Engineer: The target is a TerB family tellurite resistance protein from Cytophagales.

Target sequence: MSEEILRLVHQAHALTEQSAATETDYWQRKKMILADLSLHLVQAALRQERPDAQELKRYLFSVLTVADGFLDDVELKPMAEVLLRAATPGQLPQ

Starting nanobody: DVQLQESGGGLVQAGGSLRLSCAASGSISSLFEVGWWRQAPGKEREFVARILFGRITDLADSVKGRFTISIDSAENTLALQMNRLKPEDTAVYYCFALDSGFYWGQGTQVTVSS

A model of the two together, with the target as the first chain:
Amino acid sequence: MSEEILRLVHQAHALTEQSAATETDYWQRKKMILADLSLHLVQAALRQERPDAQELKRYLFSVLTVADGFLDDVELKPMAEVLLRAATPGQLPQ
Amino acid sequence: DVQLQESGGGLVQAGGSLRLSCAASGSISSLFEVGWWRQAPGKEREFVARILFGRITDLADSVKGRFTISIDSAENTLALQMNRLKPEDTAVYYCFALDSGFYWGQGTQVTVSS
């Protein structure tokens, strides 16, 4: 099951990546970036029996920062900052 | 571990241009994400621009049409071209990279006078 899902996601990701790279409309580009990152999250969730924590943190950070632009009444920056603080110590600007 | 060093900050009059550069210890084009955040005095750090997977650019709404982000593969540098600068662009600009972890430069000051 996971192997077939990953194959289909890989094909879908190739399409969203191309669309995100070539889209010129600002909000359509943001939407395609969000879709592309979401497919990467599916891959991160299914690629290994236990998903890699750092890979999950990377994609979650990127999703939160792009999705924040679509949400007027909820701020996702504090959640994204939690992921930054859980990253490599001593490398965060304050 | 990715090490980052910014350069190109300075003082410029409103309407002017600056080009920031960020040198990296590893191949910039192979990183998951590279980009720029900025922090003005008394404000929260805010996203400016990034390149995902070495090819997908993403810009903040406040800088679209004025700023351009690019990778110079020959020099292995990330660049931010800032045109039509406004006083509200005044901030410390940080290069960042995301790969095996989160990595930040020390920052470079950009000051835009009216």

Analyst: Every structure and outcome here comes from computational prediction, and none has been measured in an experiment.

Engineer: Numbering each chain sequentially, what does E33→N do in the binder's CDR1?

Analyst: Predicted affinity falls. The glutamate hydrogen-bonds to target S62, and the mutant has no reliable placement on the target. Asparagine is one carbon shorter, so it may not reach the serine.

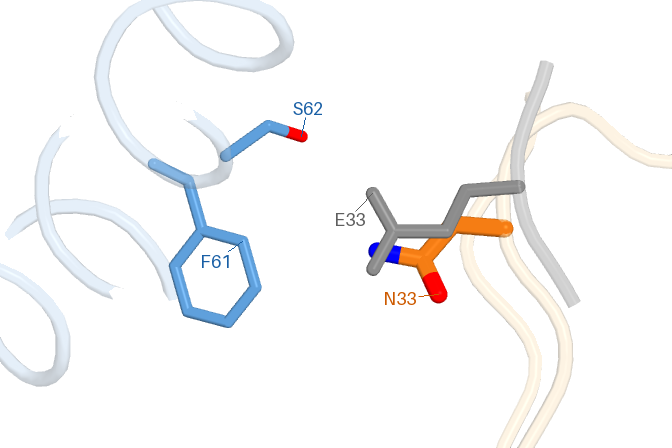
E33→N beside target F61 and S62, with the old side chain in gray, the new one in orange and target residues in blue. Each close-up shows one of several predicted models, with close polar atoms joined by dashes; the description keeps to bonds found in a majority of the models.

Engineer: What about D58→Q/S100→Y, in CDR2 and CDR3?

Analyst: That mutant ranks far worse. Binder D58 forms a salt bridge with target K30 and rests against target I33, while binder S100 only grazes target Q54 and R58. The new binding geometry is uncertain. Either the lost charge or the bulky tyrosine could be responsible.

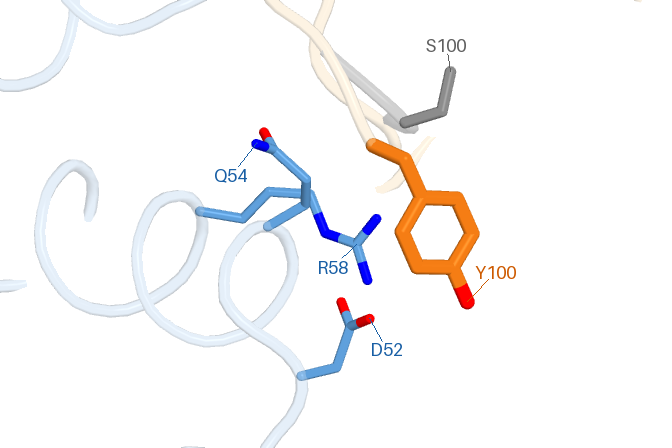
S100→Y, laid onto the earlier pose, near target D52, Q54 and R58.

Engineer: And L98→V/F102→L, both in CDR3?

Analyst: The pair is predicted to be tolerated, without a gain, so the starting sequence remains the working design. Valine keeps the contact with target R58 and adds target F61 and L84. Leucine at 102 holds on to those last two but loses target A87. The framework also gives up some packing against target L92 and P93, so gains and losses may cancel.

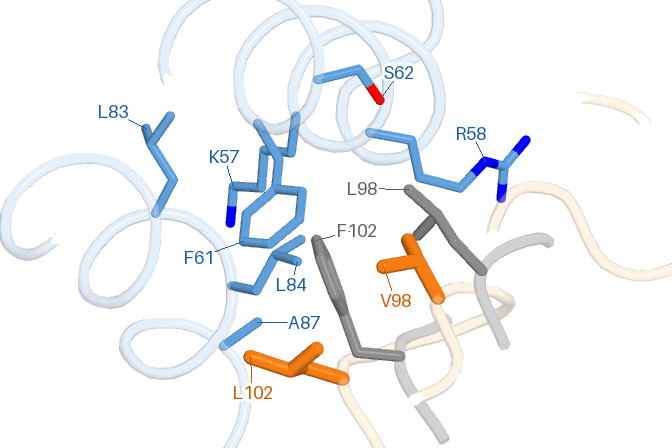
L98→V/F102→L among target R58, F61, L84 and A87.

Engineer: How does I56→L/D58→K in CDR2 fare?

Analyst: It is predicted to bind much more weakly. Binder I56 nestles among target E17, A20, A21 and I33, but the mutant cannot be placed with confidence. Putting lysine where aspartate pairs with target K30 probably turns attraction into repulsion, though the leucine may contribute too.

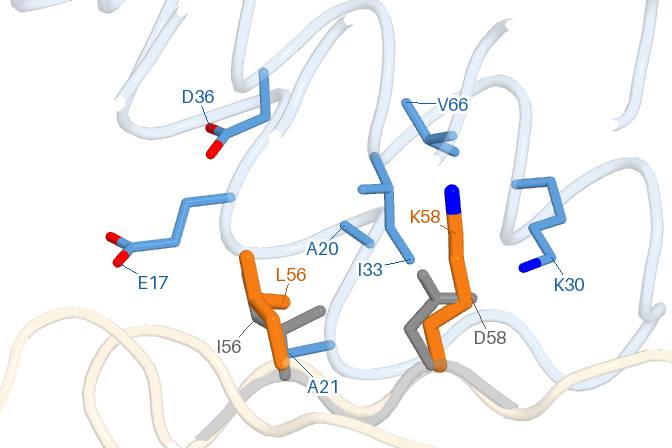
I56→L/D58→K, laid onto the earlier pose, with target E17, A20, A21, K30 and I33.

Engineer: What does I56→L do alone?

Analyst: It ranks worse than the working design, again with an uncertain pose. Leucine is similarly hydrophobic but branches farther from the backbone, so the patch around target A20 and A21 seems sensitive to shape. The drop is smaller than the double mutant's, suggesting that D58→K adds harm of its own.

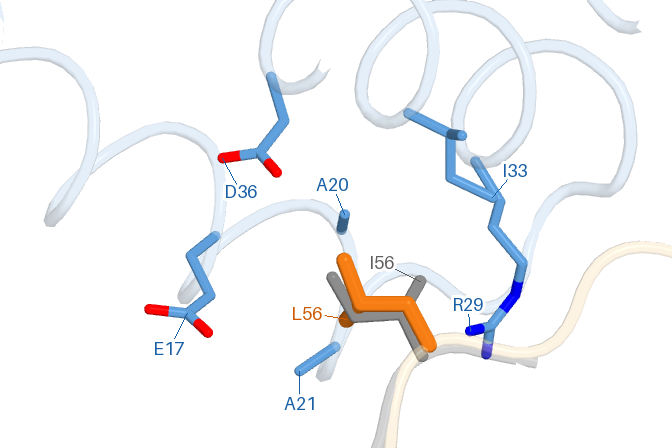
I56→L near target E17, A20, A21 and I33.

Engineer: And L52→T, in the same loop?

Analyst: Predicted affinity falls sharply. The leucine only brushes target I33 and S62, and the mutant yields no dependable pose, so direct contacts don't explain the size of the loss. The leucine might support the loop's shape.

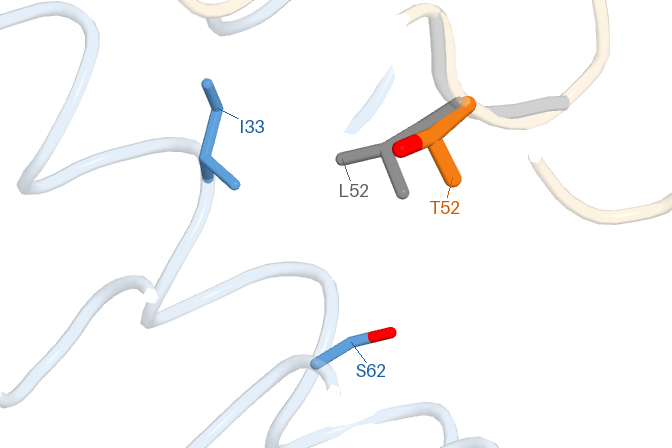
L52→T, laid onto the earlier pose, beside target I33 and S62.

Engineer: What happens next door, with F53→L?

Analyst: That is predicted to be damaging. The phenylalanine lies against target H40 and Y59, and with leucine the binder's placement becomes unclear. The contacts don't establish whether the missing ring or something about leucine is the cause.

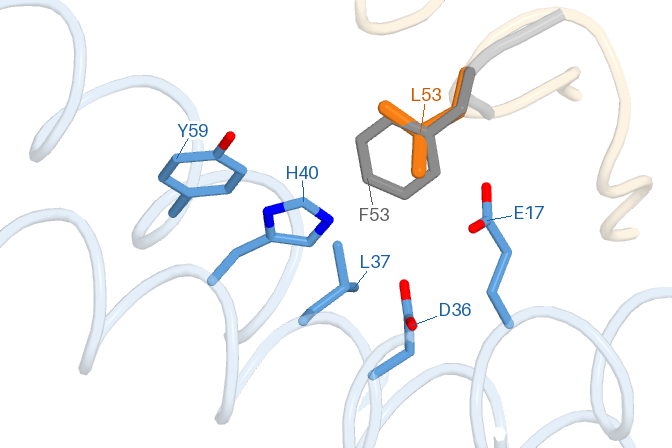
F53→L near target L37, H40 and Y59.

Engineer: How about D58→P in the binder?

Analyst: It ranks far worse, with no trustworthy pose. Proline cannot form the salt bridge to target K30. It also constrains the backbone just where binder L59 hydrogen-bonds to target Y26 and K30, and both effects may matter.

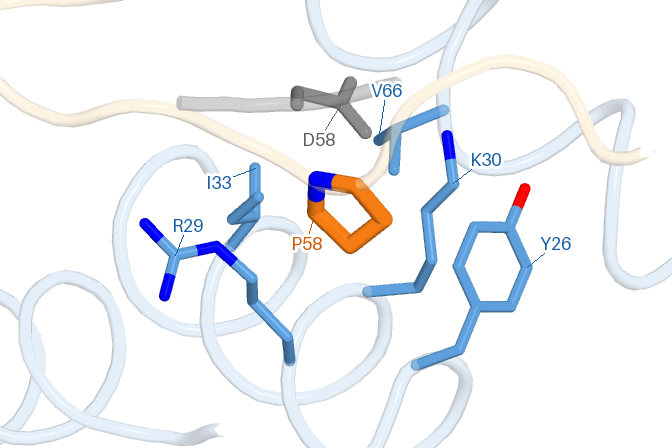
D58→P, laid onto the earlier pose, with target Y26, K30 and I33.

Engineer: And the CDR2 pair R55→P/D58→N?

Analyst: Much weaker binding is predicted. The mutations remove the salt bridges from binder R55 to target E17 and from binder D58 to target K30, and no clear arrangement emerges. Neither is isolated here, but every mutant lacking that aspartate does very poorly, which suggests its charge matters.

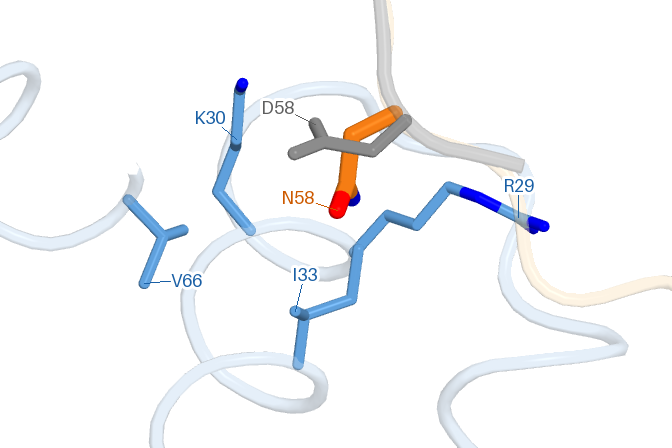
D58→N, laid onto the earlier pose, near target R29, K30 and I33.

Engineer: What does F96→I do at the base of CDR3?

Analyst: Predicted affinity rises, and this becomes the working design. The phenylalanine hardly reaches target F61, whereas isoleucine sits against both F61 and L84 of the target. A compact, branched side chain apparently fits this hydrophobic surface better. Elsewhere, binder F102 gains target R58, binder Y103 loses target Q91, and binder R45 comes near the similarly charged target R85.

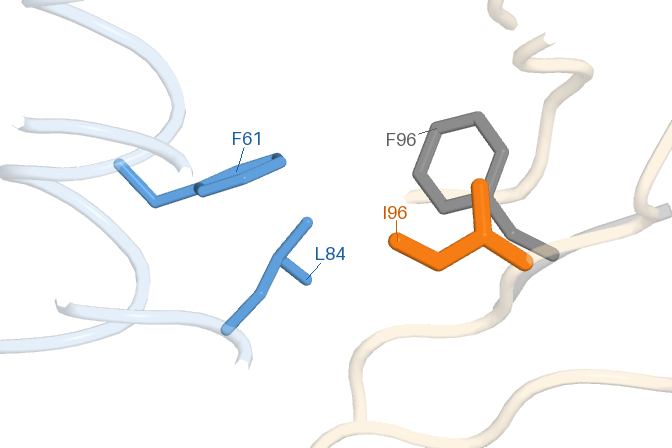
F96→I beside target F61 and L84.

Engineer: On that background, what about T57→Y in CDR2?

Analyst: It is predicted to be advantageous and is carried forward. Threonine hydrogen-bonds to target R29 through its backbone, while tyrosine both hydrogen-bonds to that arginine and lies against it. Aromatic rings pair well with arginine, which may outweigh the packing lost between binder D58 and target K30.

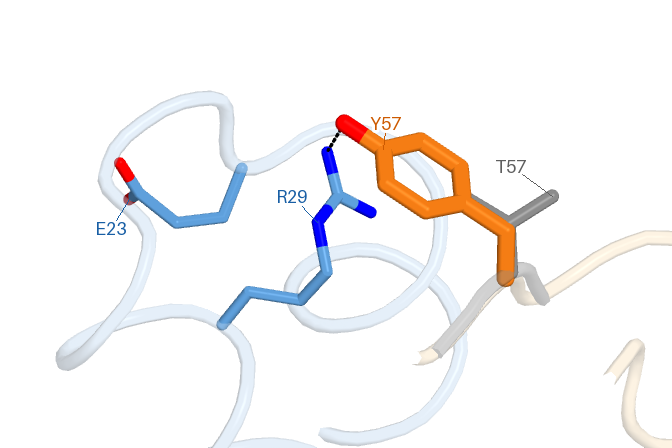
T57→Y with target E23 and R29.

Engineer: And I56→P, just before it?

Analyst: The mutant ranks far below the working design. Isoleucine's contacts with target A20, A21 and I33 give way to a glancing touch on target R29, and the binder shifts. A new salt bridge joins binder E33 to target R58, but binder R45 loses its hydrogen bond to the backbone of target P93. The isoleucine probably helps anchor CDR2.

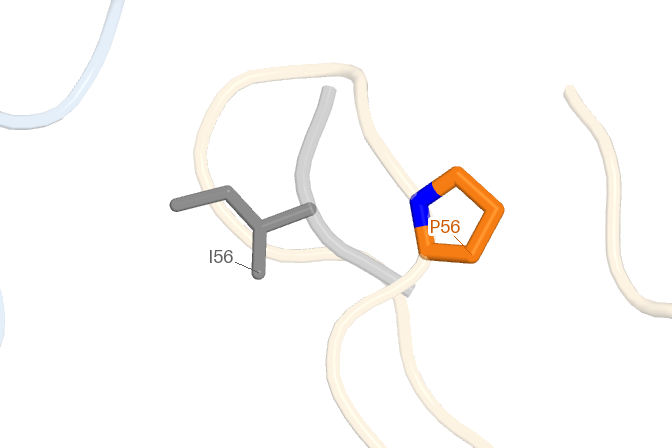
I56→P, with the old binder laid onto the new pose.

Engineer: How does F53→N/L98→I, across CDR2 and CDR3, compare?

Analyst: Predicted affinity is about unchanged, and the pair is not kept. Position 53 trades packing against target L37, H40 and Y59 for a hydrogen bond to target E17. Binder R55 loses its salt bridge to that glutamate but gains target Q18 and A21. Isoleucine at 98 meets target R58 and F61 just as leucine does. The ring at 53 thus looks replaceable in this setting.

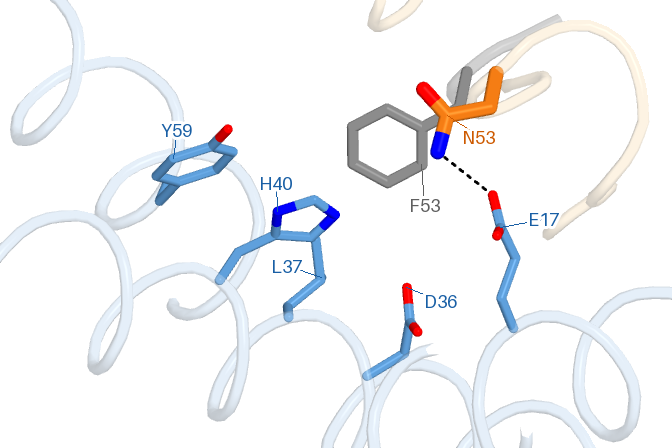
F53→N near target E17, L37, H40 and Y59.

Engineer: What about F102→D in CDR3?

Analyst: It is predicted to be severely damaging. In the working design the ring touches target K57, R58, F61, L84, A87 and T88, and the mutant finds no convincing pose. Despite the basic residues nearby, burying a charge against the hydrophobic ones is probably costly, which fits the earlier tolerance of leucine.

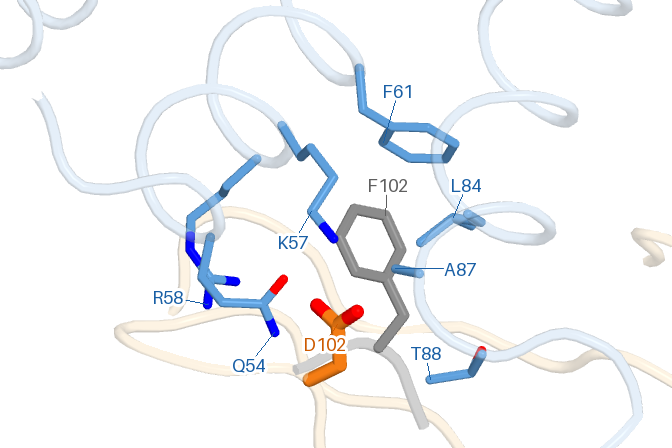
F102→D among target K57, R58, F61, L84, A87 and T88.

Engineer: And R50→L, at the start of CDR2?

Analyst: Predicted affinity falls steeply. The arginine lies along target S62 and T65 and hydrogen-bonds to the serine's backbone. Leucine merely skims target T65 and V66, and binder F53 loses target L37 and Y59. The site seems to need a long hydrogen-bond donor.

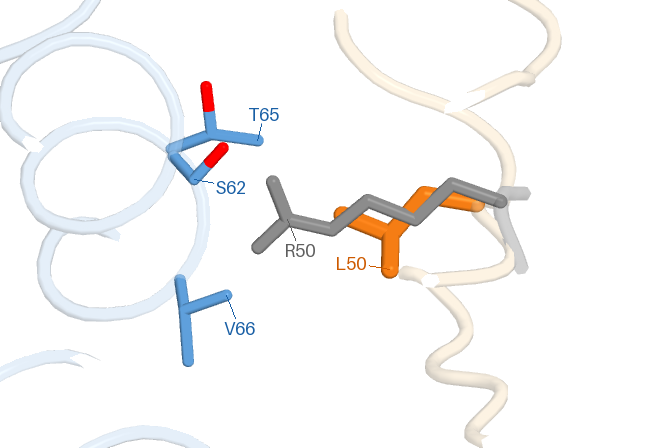
R50→L beside target S62, T65 and V66.

Engineer: What comes of E33→Q/F53→G, in CDR1 and CDR2?

Analyst: This mutant is predicted to bind more tightly and becomes the working design. Glutamine keeps the hydrogen bond to target S62, consistent with reach mattering more than charge. Glycine makes no lasting contact, but binder F32 now meets target H40. Binder R50 moves its hydrogen bond from target S62 to T65, and binder D61 gains target W27. Removing the ring may let its neighbors settle, though neither mutation can be credited alone.

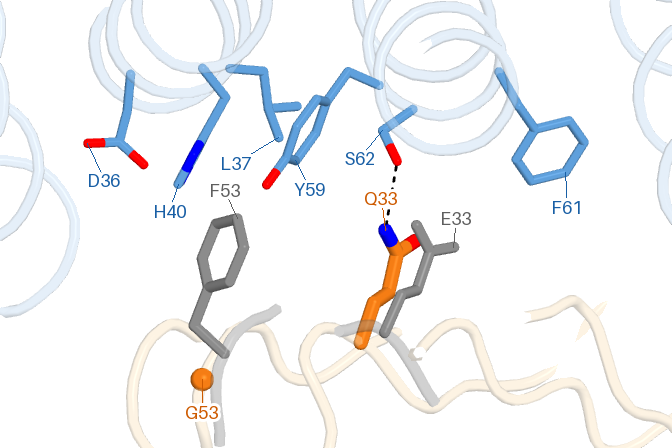
E33→Q/F53→G with target L37, H40, Y59 and S62.

Engineer: And F32→T in CDR1?

Analyst: It ranks about the same, so phenylalanine stays. The ring contacts target H40, R58 and Y59, while threonine only grazes the last. A new hydrogen bond from the backbone of binder S100 to target R58 may offset the loss.

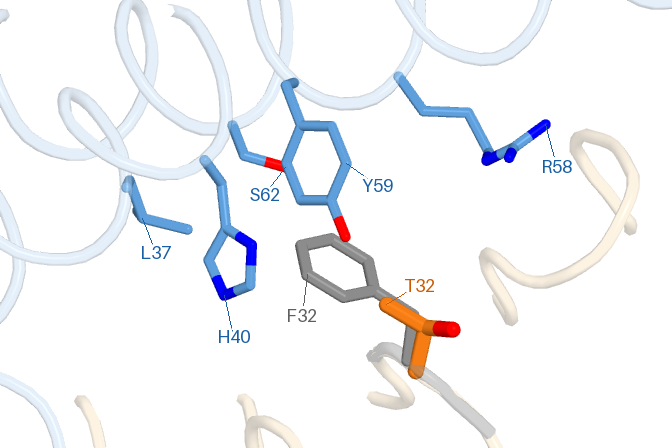
F32→T near target H40, R58 and Y59.

Engineer: Which design is best overall?

Analyst: The one carrying E33→Q/F53→G/T57→Y/F96→I. It ranks far better than the start, and its interface is predicted with confidence.

Final sequence: DVQLQESGGGLVQAGGSLRLSCAASGSISSLFQVGWWRQAPGKEREFVARILGGRIYDLADSVKGRFTISIDSAENTLALQMNRLKPEDTAVYYCIALDSGFYWGQGTQVTVSS

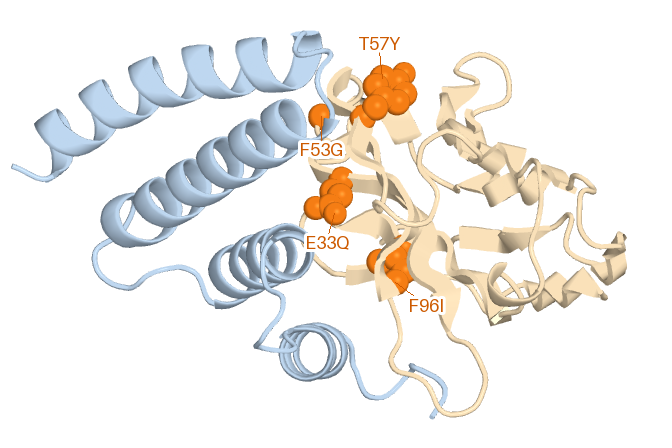
The whole final complex, with the target in pale blue, the binder in pale orange and side chains that differ from the start as orange spheres.

Engineer: So what does this target want from a binder?

Analyst: The predictions favor hydrophobic CDR3 side chains against target F61 and L84: isoleucine at binder 96, an aliphatic residue at 98, and phenylalanine or perhaps leucine at 102. In CDR2 they favor arginine at 50 for hydrogen bonding, leucine at 52, isoleucine at 56 against target A20, A21 and I33, and aspartate at 58 facing target K30. Tyrosine is preferred at binder 57, although its contact with target R29 is not evident in the final interface.

Binder 33 appears to need a polar side chain long enough to reach target S62, and glutamine there does best together with glycine at 53. The rings at binder 32 and 53 can be spared in some settings. The predictions argue against proline at binder 56 or 58, losing the negative charge at 58, asparagine at 33, threonine at 52, aspartate at 102, and leucine at 50, 53 or 56.